A tryptophan lies among methionines on the strands of the target, an F-box associated domain-containing protein from Capsicum. The starting design, a 63-residue minibinder, laid a helix over this patch and paired its second strand with a neighbouring target strand. All structures and changes in binding described here were predicted by computer, and none was measured at the bench.

Target sequence: MFTFDSSKNDYKAVMFMYDTYSPDRRKFVTVASLKGKKWRLHEFAYEIVSARDGITLHERLHYRVRVKHVWDGYGGHNTVIYFDPISEKFHMLPIPEHGREKNEIAGLGILNECLCMARQEHDRGFEILIIKQDGIKESWTSLFS

Starting design: MDVKATITTKKGSVFIAEFPLDAKDIDEAVRKYMAAFGDFLRDYGVKNVTFEADGETVTVPIN

The predicted pose of the binder on its target:
Amino acid sequence: MFTFDSSKNDYKAVMFMYDTYSPDRRKFVTVASLKGKKWRLHEFAYEIVSARDGITLHERLHYRVRVKHVWDGYGGHNTVIYFDPISEKFHMLPIPEHGREKNEIAGLGILNECLCMARQEHDRGFEILIIKQDGIKESWTSLFS
Amino acid sequence: MDVKATITTKKGSVFIAEFPLDAKDIDEAVRKYMAAFGDFLRDYGVKNVTFEADGETVTVPIN
């Protein structure tokens, strides 16, 4: 997937891949700089829910991931990470908490040039949230319910 | 288009990458992919890459 690094006037390409011979499917990410003719490879700790469903907004690549708790061997929930082409690093996107419930993110999208997510709550049904200021947890706003 | 790349290394490891790519056909997809990742594939010791998209399959050797 491609995005633009405005600080260097360069496109960055990001590829997620997994080892087919590993029982735990060790995951890797390769970041390539097109103008710089450079690449970096890192083992990747997150499980991408769907690499086909990545969302580019303001040069950042957003993906849903599963986060597993090591201590219970099961249990985990979806969250959102994004790739910053300037730093070439991945960051967790702050998401509004719902007390002690796990977040189940059904999808990501773009609405009015803002990132939005569809979220299912265990006993409260379905909501759509939109982030008004990128990276600012308090700027998430419910569009209905 | 949705692309599946099967990456086989000279040491015999096999990796799979799946990604969307803005391309009209598989030949364009291969060109764009190789422009972005060709140096990585050569440096890492990749033997070939098999691309699958839109019911077509192409295998590209890495030199």

## Trial 1: F40L

The F40L variant probably bound far less strongly than the starting design. Phe40, on the binder's helix, had rested against the target's Met15, Met17, Thr30 and Trp39. With leucine, no reliable complex emerged, suggesting that this patch needed a broad aromatic ring and that hydrophobicity alone was insufficient.

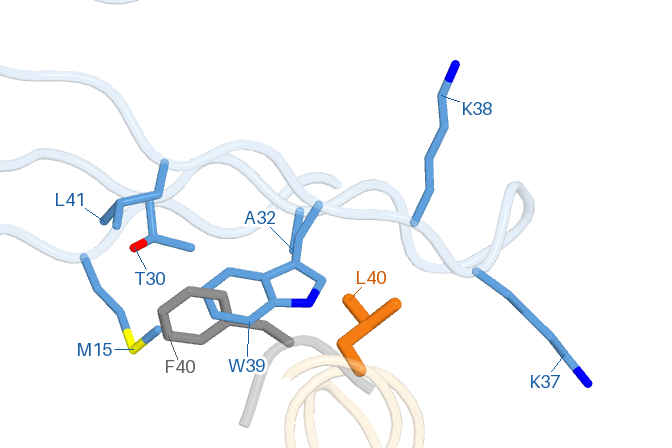
F40L near the target's Met15, Thr30 and Trp39, with the old side chain gray, the new one orange and target residues blue. Here and below, any dashes link polar atoms that lie close in one sampled model; the discussion ignores those that don't recur across predictions.

## Trial 2: D2E+F15V+E18I

With D2E+F15V+E18I swapped in, the binder was predicted to be much weaker, and its placement became uncertain. Binder Asp2 had touched the target's Arg52, while Glu18 made little contact. Phe15, on the binder's second strand, had covered the target's Met17, Tyr18, Asp19 and Phe28. Shrinking it to valine was a plausible cause, though not an isolated one.

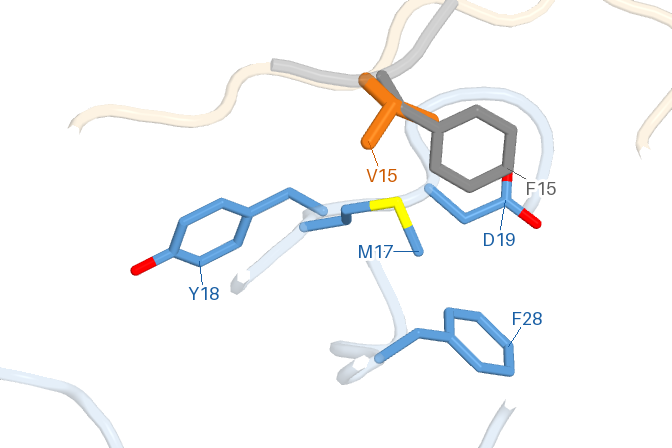
F15V beside the target's Met17, Tyr18, Asp19 and Phe28.

## Trial 3: A17L+E18L+F40Y

Against the target, A17L+E18L+F40Y was predicted to perform far worse than the starting design. No dependable binding mode was found. Binder Ala17 and Phe40 had both contacted the target's Met15 and Met17, so a bulkier leucine or an added hydroxyl may have disturbed that shared, nonpolar space.

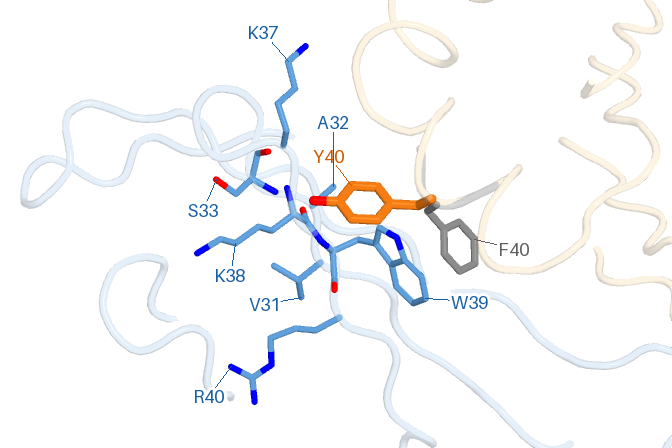
F40Y, with the variant overlaid on the earlier design's pose, near the target's Ala32, Lys37 and Trp39.

## Trial 4: E18Y+P20M+D43N

E18Y+P20M+D43N was computed to be strongly unfavorable, leaving no trustworthy complex. Binder Pro20 had leaned on the target's Arg52, and Asp43 had hydrogen-bonded to the target's Trp39. Asparagine is generally a weaker acceptor than aspartate, but its effect could not be separated from the other replacements.

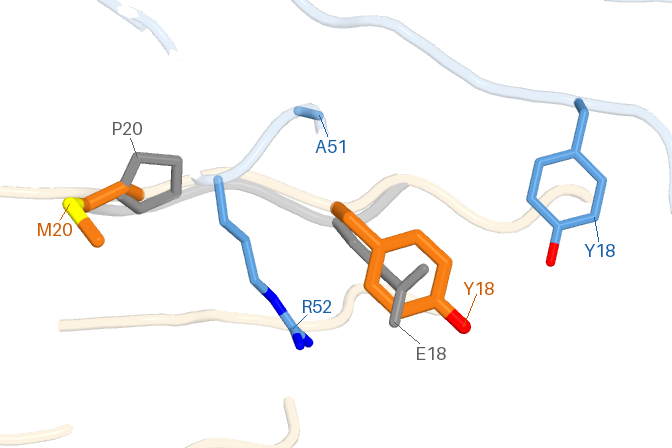
E18Y and P20M near the target's Tyr18, Ala51 and Arg52.

## Trial 5: P20S+L21I+D39N

Binding for P20S+L21I+D39N was likely better than for the starting design. Binder Ser20 and Ile21 kept their predecessors' contacts with the target's Arg52 and Phe2, and Asn39 remained peripheral. Binder Phe40 gained the target's Leu41, while Val14 lost the target's Tyr21. These small shifts did not single out a cause. All three replacements were carried forward.

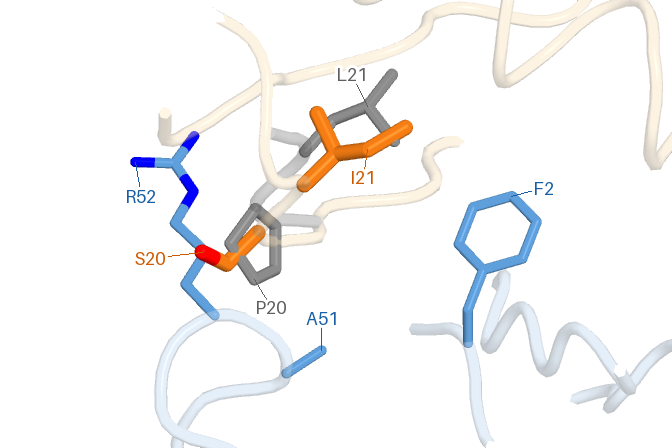
P20S and L21I beside the target's Phe2, Ala51 and Arg52.

## Trial 6: K4A+K32W+F37M

K4A+K32W+F37M sharply reduced predicted binding, and the binder could not be placed with confidence. Its two lysines had only grazed the target. Phe37, on the binder's helix, had spanned the target's Ala13, Val14, Met15, Thr30 and Ala32, so it had the most to lose, although the bulky new tryptophan could also have interfered.

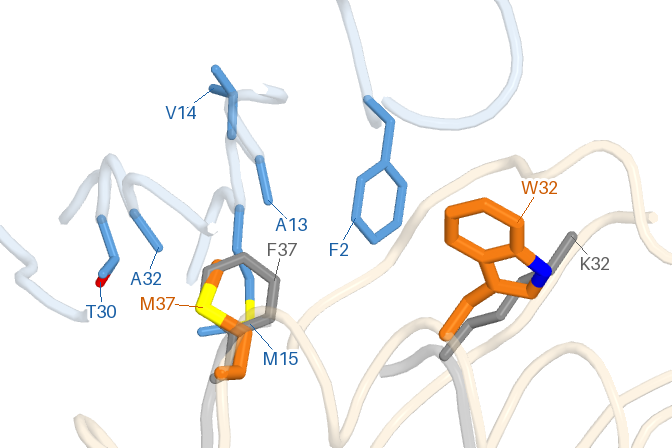
F37M and K32W near the target's Phe2, Ala13, Met15 and Ala32.

## Trial 7: K4Q+F40Y+Y44E

The K4Q+F40Y+Y44E variant probably bound much less strongly than the best design so far. Its position on the target was unresolved. The replacements added a hydroxyl to binder Phe40 and put a charge where Tyr44 had met the target's Leu41. Either could have been costly on such a nonpolar surface.

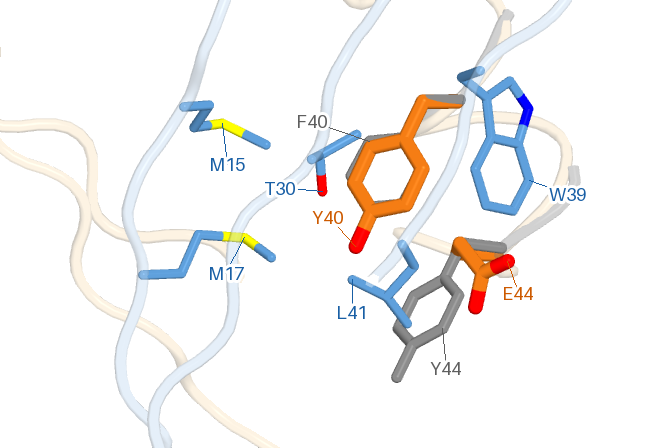
F40Y and Y44E near the target's Met15, Met17, Trp39 and Leu41.

## Trial 8: E18Y+F19E+I21L

With E18Y+F19E+I21L, the binder was expected to bind about as well as the best design so far, which was retained. Binder Tyr18 still touched the target's Arg52 but lacked the salt bridge that Glu18 had by then formed. Glu19 and Leu21 only brushed the target. The salt bridge therefore appeared dispensable, unless another replacement compensated.

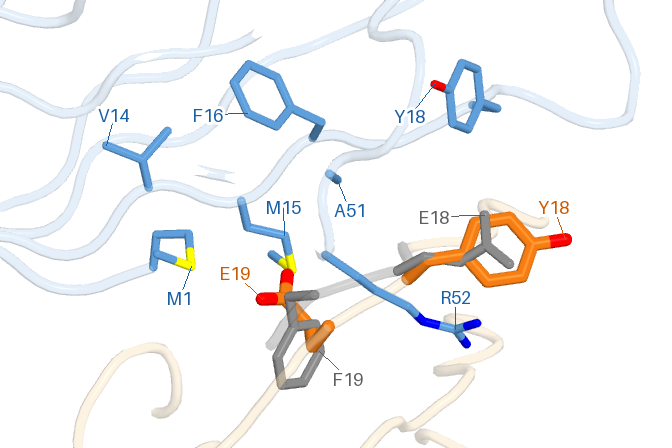
E18Y and F19E near the target's Met1, Phe16 and Arg52.

## Trial 9: Y33Q

In the prediction, Y33Q performed better than the best design so far. Tyr33, on the binder's helix, had pressed against the target's Met15, whereas glutamine only skimmed Met15 and Phe2. Binder Val14 regained the target's Tyr21. The slimmer side chain may have let the binder settle more comfortably, and it was kept.

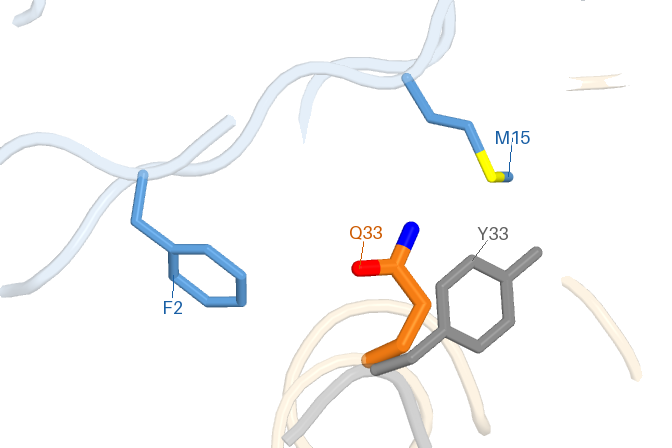
Y33Q beside the target's Phe2 and Met15.

## Trial 10: F19D+I21L+Y44F

F19D+I21L+Y44F was favorable for predicted binding and became the best design so far. Binder Phe19 had hardly reached the target, but Asp19 touched the target's Met1 and hydrogen-bonded to its backbone. Binder Phe44, lacking the hydroxyl, contacted the target's Met17 as well as Leu41, and the restored Leu21 stayed against Phe2. Either new contact could have helped.

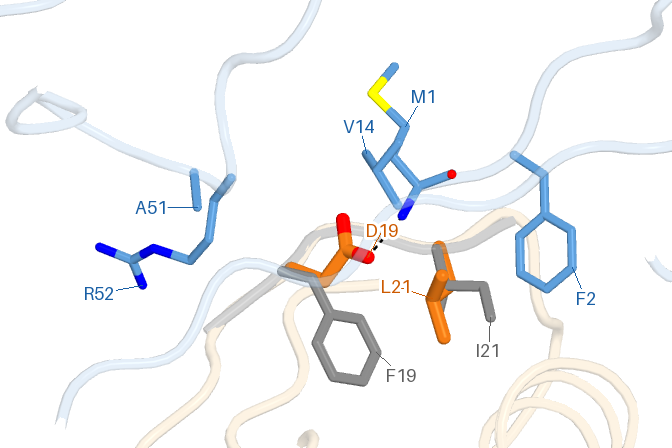
F19D and I21L near the target's Met1, Phe2 and Arg52.

## Trial 11: E18Q+F37Y+D43S

Binding for E18Q+F37Y+D43S was likely far worse than for the best design so far. Binder Tyr37 hydrogen-bonded to the backbone of the target's Val14 and Met15 but lost Thr30 and Ala32. Ser43 lacked the hydrogen bond to the target's Trp39, while Gln18 and Leu21 came away from the target's Arg52 and Phe2. The new hydrogen bonds apparently could not offset these losses.

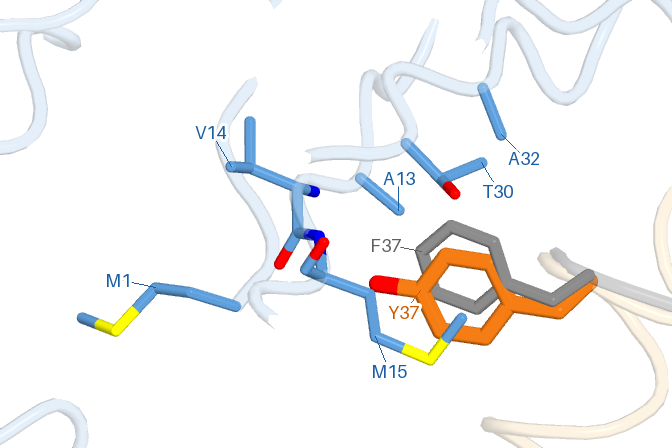
F37Y among the target's Ala13, Val14, Met15, Thr30 and Ala32.

## Trial 12: F37M

F37M on its own reduced predicted binding. Binder Met37 reached the same target residues as phenylalanine, and Glu18 even gained a salt bridge with the target's Arg52, so the contacts did not explain the drop. A flat, rigid ring may simply have fitted better than a flexible chain.

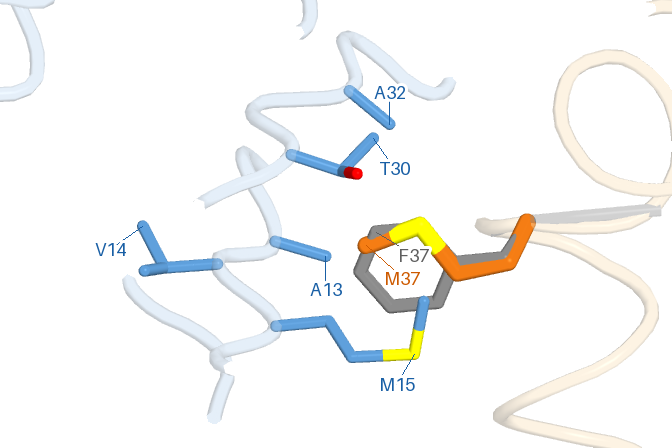
F37M among the target's Ala13, Val14, Met15, Thr30 and Ala32.

## Trial 13: F15I+F37I+F44M

The F15I+F37I+F44M variant probably bound far more weakly. Binder Ile15 lost the target's Tyr18, Ile37 touched only Met15 and Met17, and Met44 made no lasting contact. Binder Ile7 and Ala17 also left the target's Met15, and Ala36 left Leu34. Removing three rings together seemed to loosen the whole hydrophobic interface.

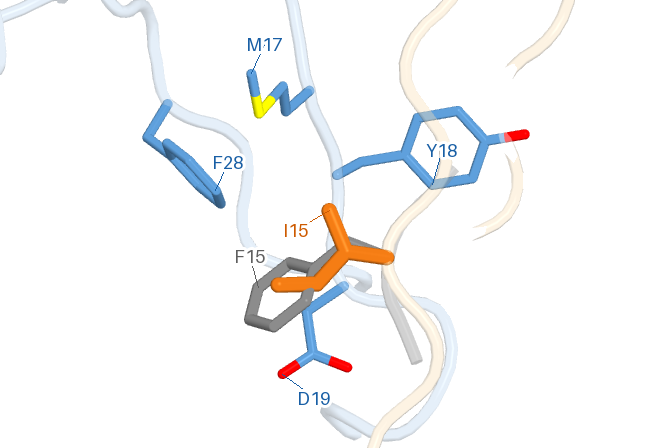
F15I beside the target's Met17, Tyr18, Asp19 and Phe28.

## Trial 14: F15N

Swapping in F15N gave a much weaker binder in the prediction, with no credible docked arrangement. A small polar amide presumably could not replace the ring that had covered the target's Met17, Tyr18, Asp19 and Phe28. This single replacement pointed directly to the importance of binder Phe15.

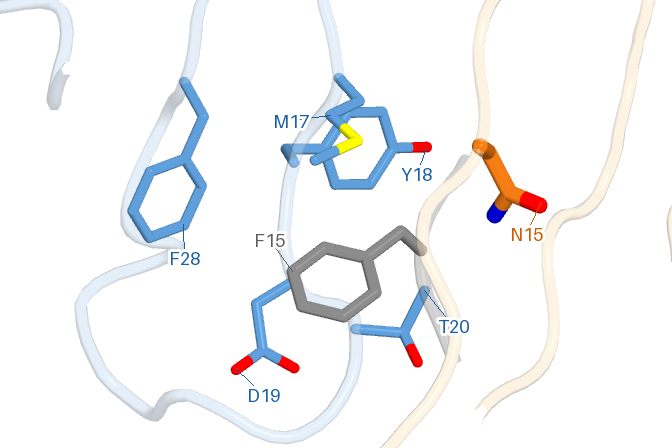
F15N, with the variant overlaid on the earlier design's pose, near the target's Met17, Tyr18 and Phe28.

## Trial 15: F15L+E18F+F40G

F15L+E18F+F40G was predicted to perform far worse than the best design so far, and the complex was poorly defined. It removed binder Phe15 and Phe40, each already sensitive to replacement alone. Glycine would leave the patch around the target's Trp39 uncovered and could also destabilize the helix.

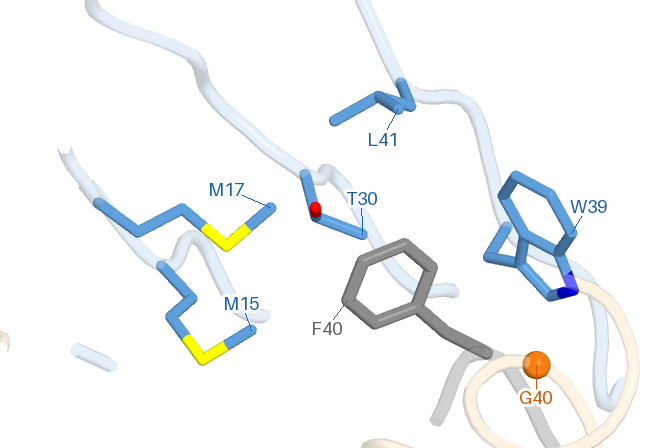
F40G, with the variant overlaid on the earlier design's pose, near the target's Met15, Met17 and Trp39.

## Trial 16: V14Y+S20E+Q33E

V14Y+S20E+Q33E was computed to be highly unfavorable. Binder Tyr14 preserved the backbone hydrogen bonds to the target's Thr20, and Glu20 still touched Arg52. Binder Glu33 lost a faint contact with the target's Phe2, and Ala36 lost Leu34. These changes seemed too modest to explain the result, though the added negative charges may have contributed.

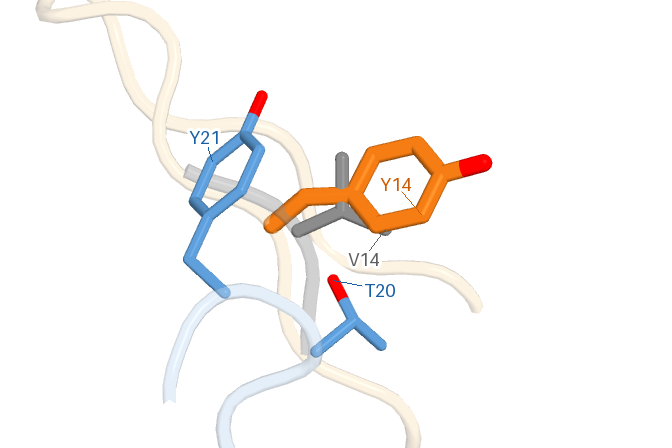
V14Y beside the target's Thr20 and Tyr21.

## Trial 17: S13G+V14R+R42K

Binding for S13G+V14R+R42K was likely about equal to that of the best design so far, and the replacements were not kept. Binder Arg14 maintained the hydrogen bonds to the target's Thr20 and added contact with Tyr21, while positions 13 and 42 contributed little before or after. Pairing through the backbone could explain why so different a side chain was tolerated.

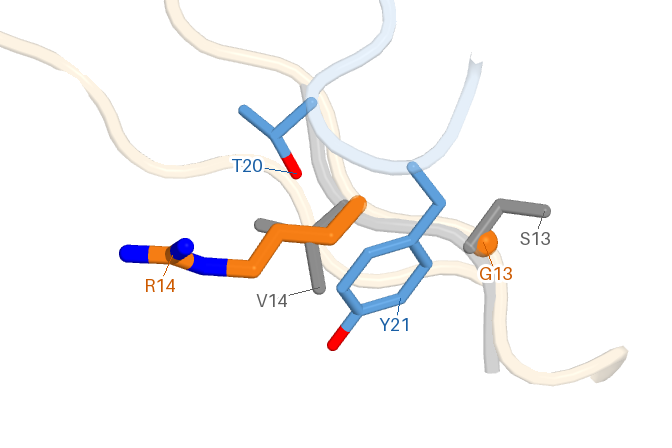
V14R and S13G beside the target's Thr20 and Tyr21.

## Trial 18: D2R+V14I+N39H

D2R+V14I+N39H lowered predicted binding. Yet binder Arg2 gained a salt bridge with the target's Asp53, Ile14 reached Tyr21, His39 met Lys37, and binder Glu18 formed a salt bridge with the target's Arg52. The contacts left the decline unexplained, although placing Arg2 against the like-charged Arg52 might have carried a cost.

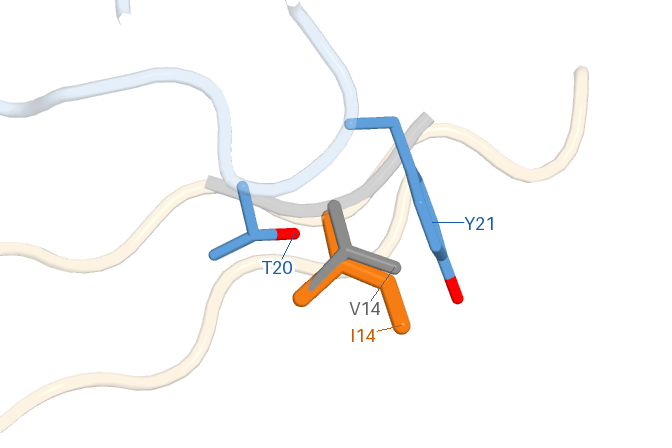
V14I beside the target's Thr20 and Tyr21.

## What the predictions favored

The best design overall came from trial 10 and carried F19D+P20S+Y33Q+D39N+Y44F relative to the start. It was predicted to bind far better than the starting design, with a confidently modelled interface.

Final design: MDVKATITTKKGSVFIAEDSLDAKDIDEAVRKQMAAFGNFLRDFGVKNVTFEADGETVTVPIN

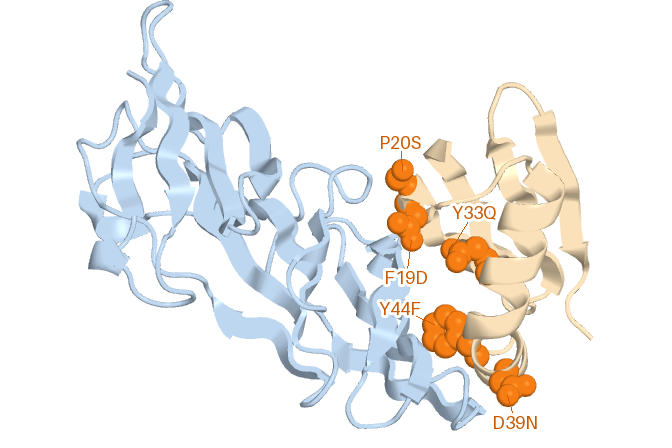
The final complex, with the target pale blue, the binder pale orange and side chains that differ from the start shown as orange spheres.

The predictions favored three phenylalanines on the binder: Phe15 against the target's Met17, Tyr18 and Phe28; Phe37 over Ala13, Val14, Met15, Thr30 and Ala32; and Phe40 between the methionines and Trp39. Each lost predicted binding when replaced alone. Alongside them, binder residues 14 and 16 paired through their backbones with the target's Thr20 and Tyr18.

Glutamine was preferred to tyrosine at binder position 33. Evidence from combined replacements also supported, less firmly, a small Ala17, Asp19 near the target's Met1, Asp43 bonded to Trp39, and Phe44 against Met17 and Leu41. The changes to avoid were aliphatic or polar replacements of the three central rings, including tyrosine at 37 or 40, which appeared only in much poorer variants. Extra contacts and salt bridges at the rim did not reliably improve predicted binding.